# Changing the interface of a minibinder against UvrY

An arginine stands out on the target surface considered here, offering a charge, a long side chain and a backbone available for hydrogen bonding, all beside a largely nonpolar helix. The target is UvrY, a two-component response regulator from Gammaproteobacteria, and the binder is a helical miniprotein of 66 residues. All structures and binding outcomes below are computed, not measured.

Target sequence: MIQILIIDDQALVRTGLRHILDQSNEVTTVTEASSGEAALKRCRKLCPDVILLSVNLPGLTGFEITRKLKISHPKAKIIVLAVHAKPPYPTRLMDAGASGYLTRDCEAEELLLAIKMVAGGQRYIGAEAAKQLALSMLSGSRNRSPFDDLSAREMEVMLKITDGRRIPDIASLMCLSPKTVSTYKYRILGKLGARSEVELVRMAMRYGLVEGT

Starting binder: SSKEIDKILKEAKKTLKKLKEDEKATEKDIKDFLFELLKKLLKAAKKNGISGARALNILINFIYDN

Computed backbone of the complex, before any changes:
Amino acid sequence: MIQILIIDDQALVRTGLRHILDQSNEVTTVTEASSGEAALKRCRKLCPDVILLSVNLPGLTGFEITRKLKISHPKAKIIVLAVHAKPPYPTRLMDAGASGYLTRDCEAEELLLAIKMVAGGQRYIGAEAAKQLALSMLSGSRNRSPFDDLSAREMEVMLKITDGRRIPDIASLMCLSPKTVSTYKYRILGKLGARSEVELVRMAMRYGLVEGT
Amino acid sequence: SSKEIDKILKEAKKTLKKLKEDEKATEKDIKDFLFELLKKLLKAAKKNGISGARALNILINFIYDN
């Protein structure tokens, strides 16, 4: 009764998810895609009820894939399976059109419940993500993150900078030139009103994107 | 969901609609209303054996749907 598309670049993850889904009487078909790009192309011919978007950040980000899938297939319900539930990720993904947000360490029973509820038209947000999302919604414009103005590529570069990576390393990881990464860094600093990487890290800590040291 | 929670959400939808139509209502007024709604949902959830996480989900769904 429920048709599922799994999106994850790791075959072992997709096999594990398929095994969990096979335990459900409500899931009739399971299809797979190894990337967001592949899923977008395949969804031109597929009509999944629920899409399990397993997100490894960075890369073609869950933000962009969710947005593109909701535009092209607005009836499909997207559950994001993410590595963590720290801001701004639950807010941005739910605002991009996701119907569910869970961490990858969730129990199989929680995943199956989430699929059932999301297929029935409700949103399902795991406890930690729900806490963060509700806090964001109730705090109004005062908790609006300046990071909300970053593009997906800018966010990816920003996270690598705050992780302590140097421009040549970031360029290698993202298959970009060092000049292109430096251009992204300049844009990020400008958009955030930060004068330095130290200020960038301090801002990221204040908004919960980086743990304090 | 319980009858009590359904009643709370029905009244909340009416109140929110009025707030959104009120030209004098601020974003802060809406946020204050939503915070009071959360408190009511948490109280009703505890009374009905429903988890805090589920109460948060109910609020989040209400916000996105309205």

At the start, the binder's third helix lays Ala53, Leu56, Leu59, Ile60 and Ile63 along the target stretch from Ile125 to Leu138. Binder Asn57 and Asn61 hydrogen-bond to the backbone of target Ile125 and Arg123, respectively. Binder Tyr64 hydrogen-bonds to target Asp95, and binder Asp65 forms a salt bridge with Arg123. Each candidate is built from and compared with the reference, the best design so far. All changes are in the binder.

1. With Arg54→Val, Asn61→Tyr, Tyr64→Asp and Asp65→Trp, predicted binding goes down sharply. No reliable pose emerges, so any explanation is inferred from the old contacts. Trp65 cannot keep the salt bridge to target Arg123, and Asp64 may bring a repelling charge near target Asp95.

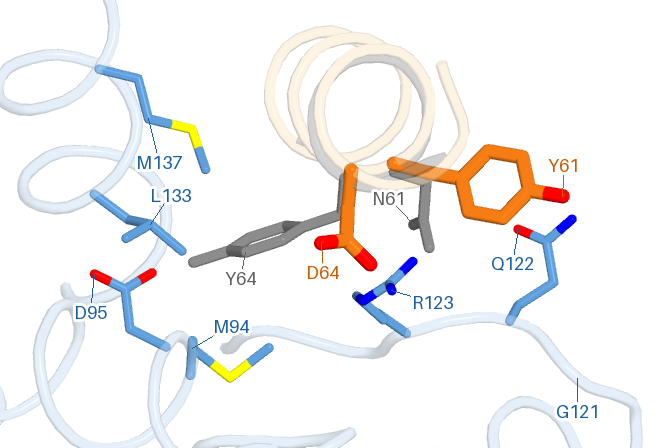
Tyr64→Asp and Asn61→Tyr laid onto the reference pose, with old side chains gray, new ones orange, and target residues including Met94, Asp95 and Arg123 blue. Dashes in these pictures mark polar contacts in a single prediction; the text follows the consensus of the predictions, so the two can differ.

2. Under Leu56→Trp and Asn57→Ile, modelled binding is far worse. In the reference, Leu56 rests against target Ala130 and Lys131, while Asn57 bonds to the target backbone. The new contacts are uncertain, but an isoleucine side chain cannot hydrogen-bond, which may contribute to the loss.

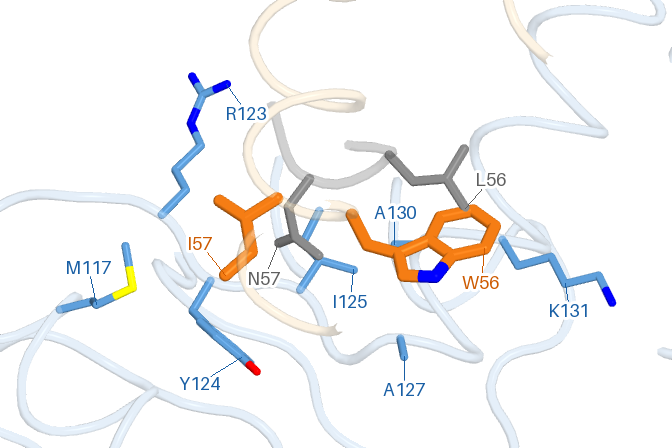
Leu56→Trp and Asn57→Ile with target Ile125, Ala130 and Lys131.

3. When Ile60→Tyr and Asn61→Tyr are introduced, computed binding declines steeply. Ile60 had been nested among target Ile125, Ala130, Leu133 and Met137, a nonpolar patch that may not accept a large ring with a polar tip. The candidate cannot be placed with confidence, and the two effects cannot be separated.

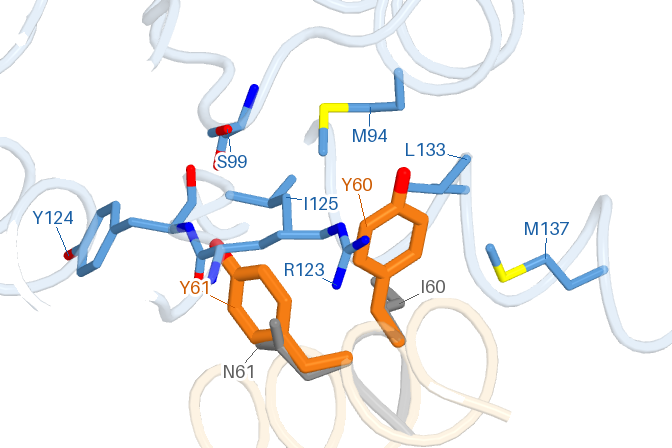
Ile60→Tyr and Asn61→Tyr laid onto the reference pose, with target Arg123, Ile125, Leu133 and Met137.

4. Carrying Leu34→Phe, Leu56→Ile, Ile60→Val and Asn61→Glu, the binder is predicted to interact far more weakly than the reference. Its position on the target is unresolved. Valine may underfill the patch that Ile60 occupied, and isoleucine, branched close to the backbone, may fit poorly against target Ala130 and Lys131.

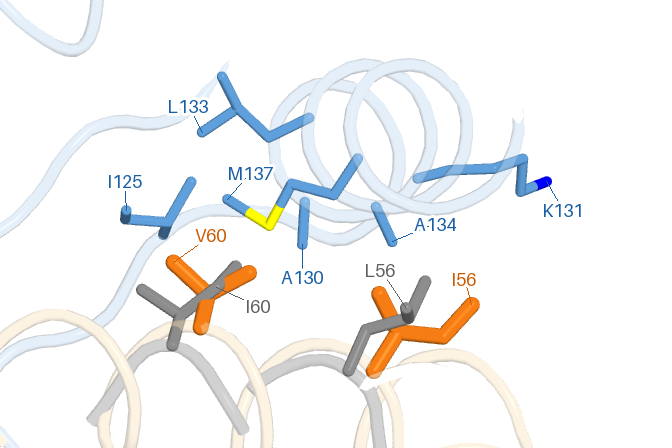
Ile60→Val and Leu56→Ile with target Ile125, Ala130, Lys131 and Met137.

5. For Glu27→Ala with Leu56→Met, expected binding goes down. Glu27 had no lasting target contact, so suspicion falls on the flexible methionine replacing leucine beside target Ala130 and Lys131. Without a dependable pose, this is conjecture. The starting design remains the reference.

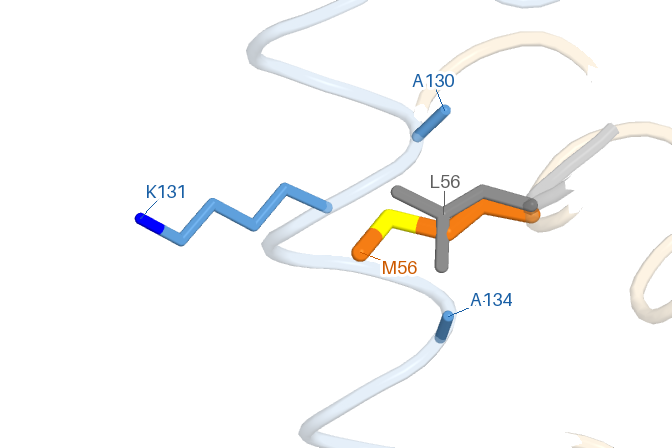
Leu56→Met with target Ala130, Lys131 and Ala134.

6. The predicted consequence of Lys10→Glu, Phe35→Arg, Leu56→Tyr and Asn61→Trp is a large gain in binding. Tyr56 keeps the contacts with target Ala130 and Lys131 and extends to Ala134, which binder Ile60 now also meets. Trp61 retains a hydrogen bond to the backbone of target Arg123 while spreading onto Met94 and Ile125. Where Phe35 only grazed target Leu138, Arg35 lies against it and hydrogen-bonds to its backbone. Position 10 still has no steady contact, and binder Tyr64 loses its packing against target Arg123 and Met137. Broader coverage of nonpolar surface and the added hydrogen bond plausibly explain the gain, though no single change can be credited. All four pass into the new reference.

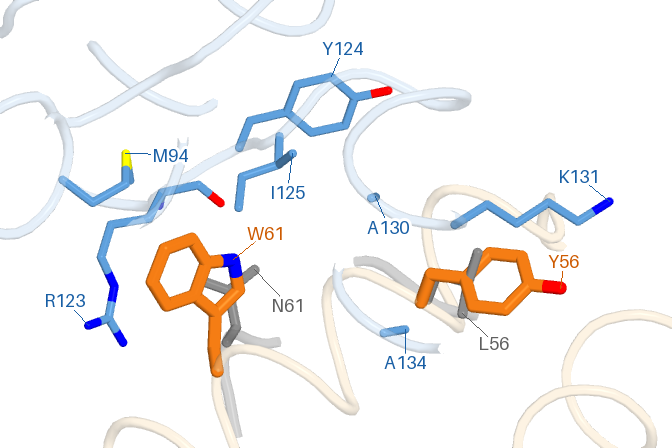
Asn61→Trp and Leu56→Tyr with target Met94, Arg123, Ile125, Ala130, Lys131 and Ala134.

7. With Lys31→Asn, Asn57→Gly, Ile60→Val and Tyr64→Trp, modelled binding drops greatly, and no trustworthy complex results. The replaced Lys31, Asn57 and Tyr64 had hydrogen-bonded to target Ser139, Ile125 and Asp95, respectively. Besides disturbing these bonds, the changes may loosen the helix through glycine and thin the central packing through valine.

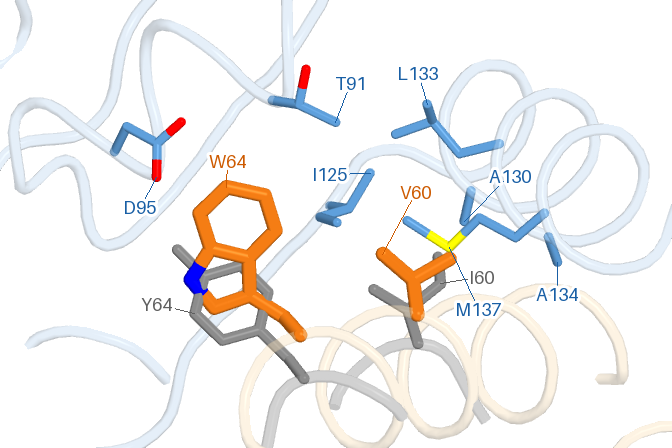
Ile60→Val and Tyr64→Trp with target Asp95, Ile125, Leu133 and Met137.

8. Under Asn57→Ser and Ile63→Asn, computed binding is much worse. Ser57 only brushes target Tyr124 and Ile125, and the backbone hydrogen bond is gone, suggesting that serine is too short to reach. Asn63 still meets target Met137, as binder Leu59 now does, but an amide is probably a poorer partner for methionine than isoleucine is.

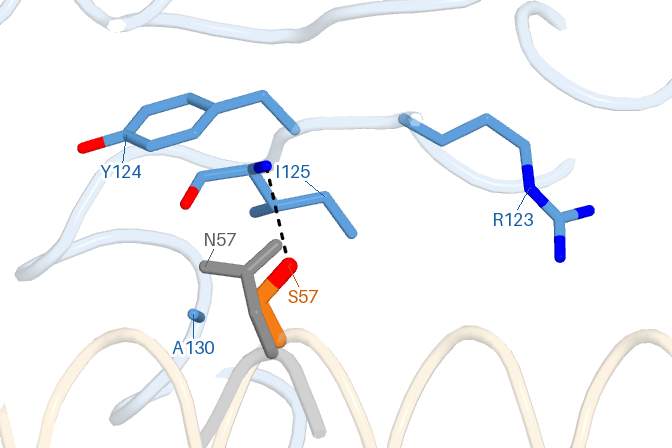
Asn57→Ser with target Arg123, Tyr124, Ile125 and Ala130.

9. When Leu34→Ala and Leu38→Phe enter the reference, predicted binding declines sharply. Both leucines sit on the binder's second helix and had leaned on target Leu138. Shrinking one and enlarging the other may upset that contact or the binder's own core, but the pose is too uncertain to tell.

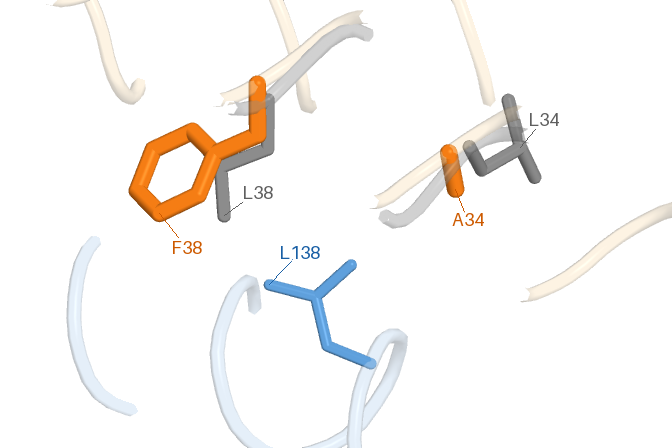
Leu38→Phe and Leu34→Ala with target Leu138.

10. Carrying Arg54→Glu and Tyr56→Gln, the binder is expected to hold the target far more weakly. Arg54 had rested against target Met117, and Tyr56 had covered Ala130, Lys131 and Ala134. The new arrangement is undetermined, and the charge reversal, the loss of the flat ring or both could be responsible.

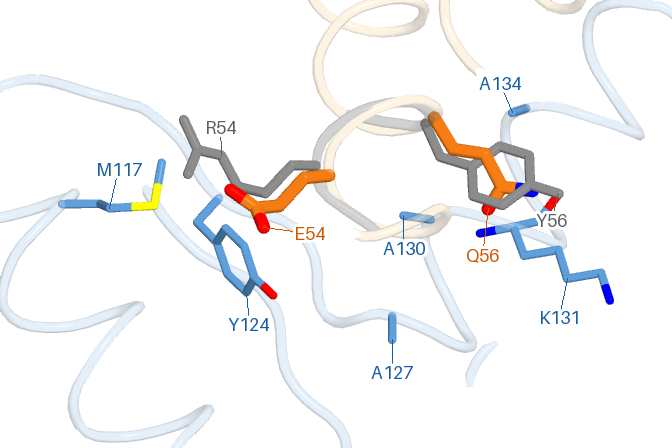
Tyr56→Gln and Arg54→Glu laid onto the reference pose, with target Met117, Ala130, Lys131 and Ala134.

11. For Leu59→Phe with Tyr64→Lys, predicted binding goes up. Phe59 keeps target Leu138 and adds Ala134, whose small side chain presumably leaves room for a ring. Lys64 gives up the hydrogen bond to target Asp95 and lies against Met137, so that bond appears dispensable. Binder Lys31 gains a hydrogen bond to the backbone of Met137, while binder Leu34 loses its contact with Leu138. The two changes, whose shares are unknown, are carried into the new reference.

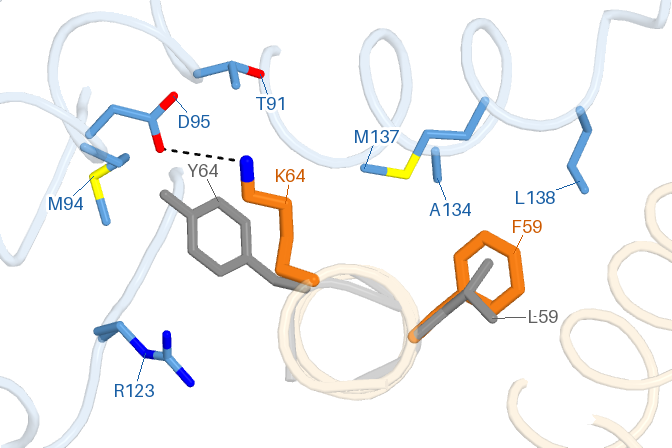
Tyr64→Lys and Leu59→Phe with target Asp95, Ala134, Met137 and Leu138.

12. With Phe59→Trp, Trp61→Leu, Ile63→Leu and Asp65→Gln, computed binding falls a long way, leaving no credible pose. Leucine probably cannot span target Met94, Arg123 and Ile125 as Trp61 did, and neutral glutamine cannot form the salt bridge to Arg123. Trp59 may also be too bulky beside target Ala134 and Leu138.

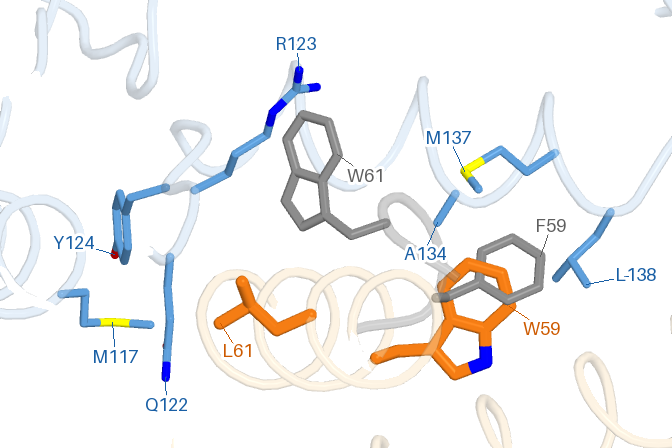
Phe59→Trp and Trp61→Leu with target Arg123, Ala134, Met137 and Leu138.

13. Under Glu27→Ile, Arg35→His, Phe59→Tyr and Lys64→Val, modelled binding is far worse. Position 27, formerly without a steady partner, now makes backbone hydrogen bonds with target Asp148 and Leu150 and touches Met155. Nearby binder residues also gain contacts. His35 stays against target Leu138 but bonds to Ser141 instead. Meanwhile Tyr59 and Val64 scarcely reach the target, and binder Lys31 loses its hold on Met137 and Leu138. The new contacts apparently do not compensate for loosening the original site.

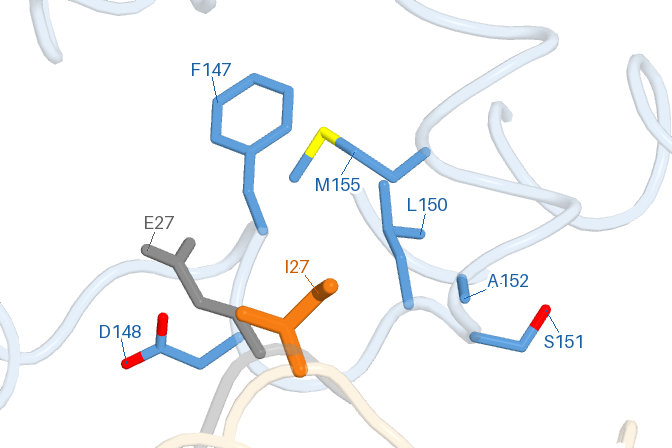
Glu27→Ile, with the old binder laid onto the new pose, beside target Asp148, Leu150 and Met155.

14. When Arg54→Lys and Tyr56→Phe are introduced, predicted binding declines greatly. Lys54 skims target Met117 as the arginine did, and Phe56 covers the same Ala130, Lys131 and Ala134 as the tyrosine. The contacts do not explain this loss.

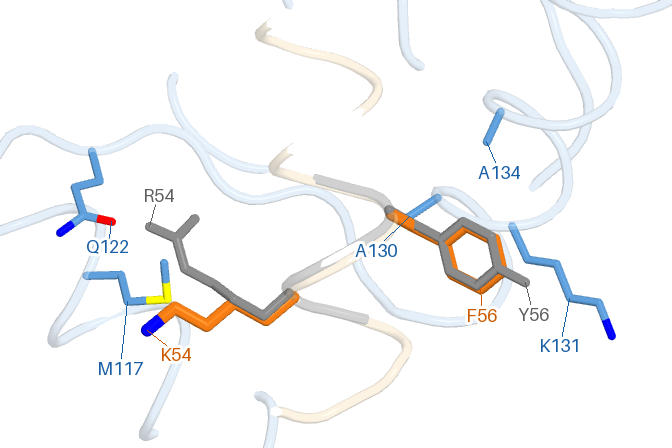
Tyr56→Phe and Arg54→Lys with target Met117, Ala130, Lys131 and Ala134.

15. Carrying Arg54→Lys and Asp65→Glu, the binder forms a weaker computed interaction than the reference. Glu65 preserves the salt bridge to target Arg123, and Lys54 still grazes Met117, so again the contacts offer no reason. Candidate 14 shares Lys54 and loses more, which hints that the Tyr56 hydroxyl matters, although Arg54→Lys is never tested alone.

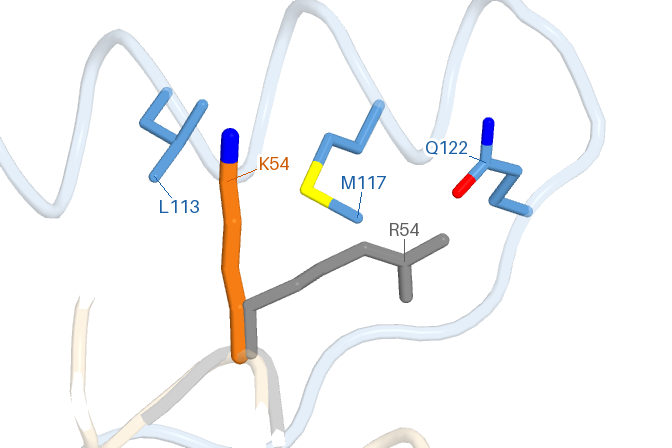
Arg54→Lys with target Leu113, Met117 and Gln122.

The best design overall is candidate 11, predicted to bind far better than the start. It carries Lys10→Glu, Phe35→Arg, Leu56→Tyr, Leu59→Phe, Asn61→Trp and Tyr64→Lys.

Final binder: SSKEIDKILEEAKKTLKKLKEDEKATEKDIKDFLRELLKKLLKAAKKNGISGARAYNIFIWFIKDN

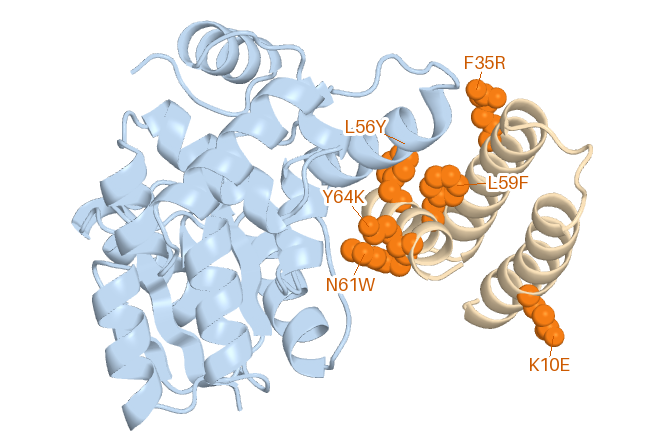
The final complex, with the target pale blue, the binder pale orange and side chains that differ from the start as orange spheres.

Against this target, the predictions favor a helix that covers the surface from Ala130 to Leu138 with well-fitted rings and nonpolar side chains: tyrosine at binder position 56, phenylalanine at 59 and isoleucine at 60 and 63. They also favor tryptophan at 61, spanning target Met94, Arg123 and Ile125. Polar anchors surround this core. Binder Asn57 bonds to the backbone of target Ile125, Asp65 pairs with target Arg123, and the long side chains of Lys31 and Arg35 accompany hydrogen bonds to the target backbone at Met137 and Leu138.

Because the changes come in groups, the cautions are provisional. The predictions disfavor candidates that replace Asn57, resize Ile60, remove the charge at 65 or disturb Leu34 and Leu38. They also favor keeping Arg54 and Tyr56, since even conservative replacements that preserve the visible contacts can cost much predicted binding.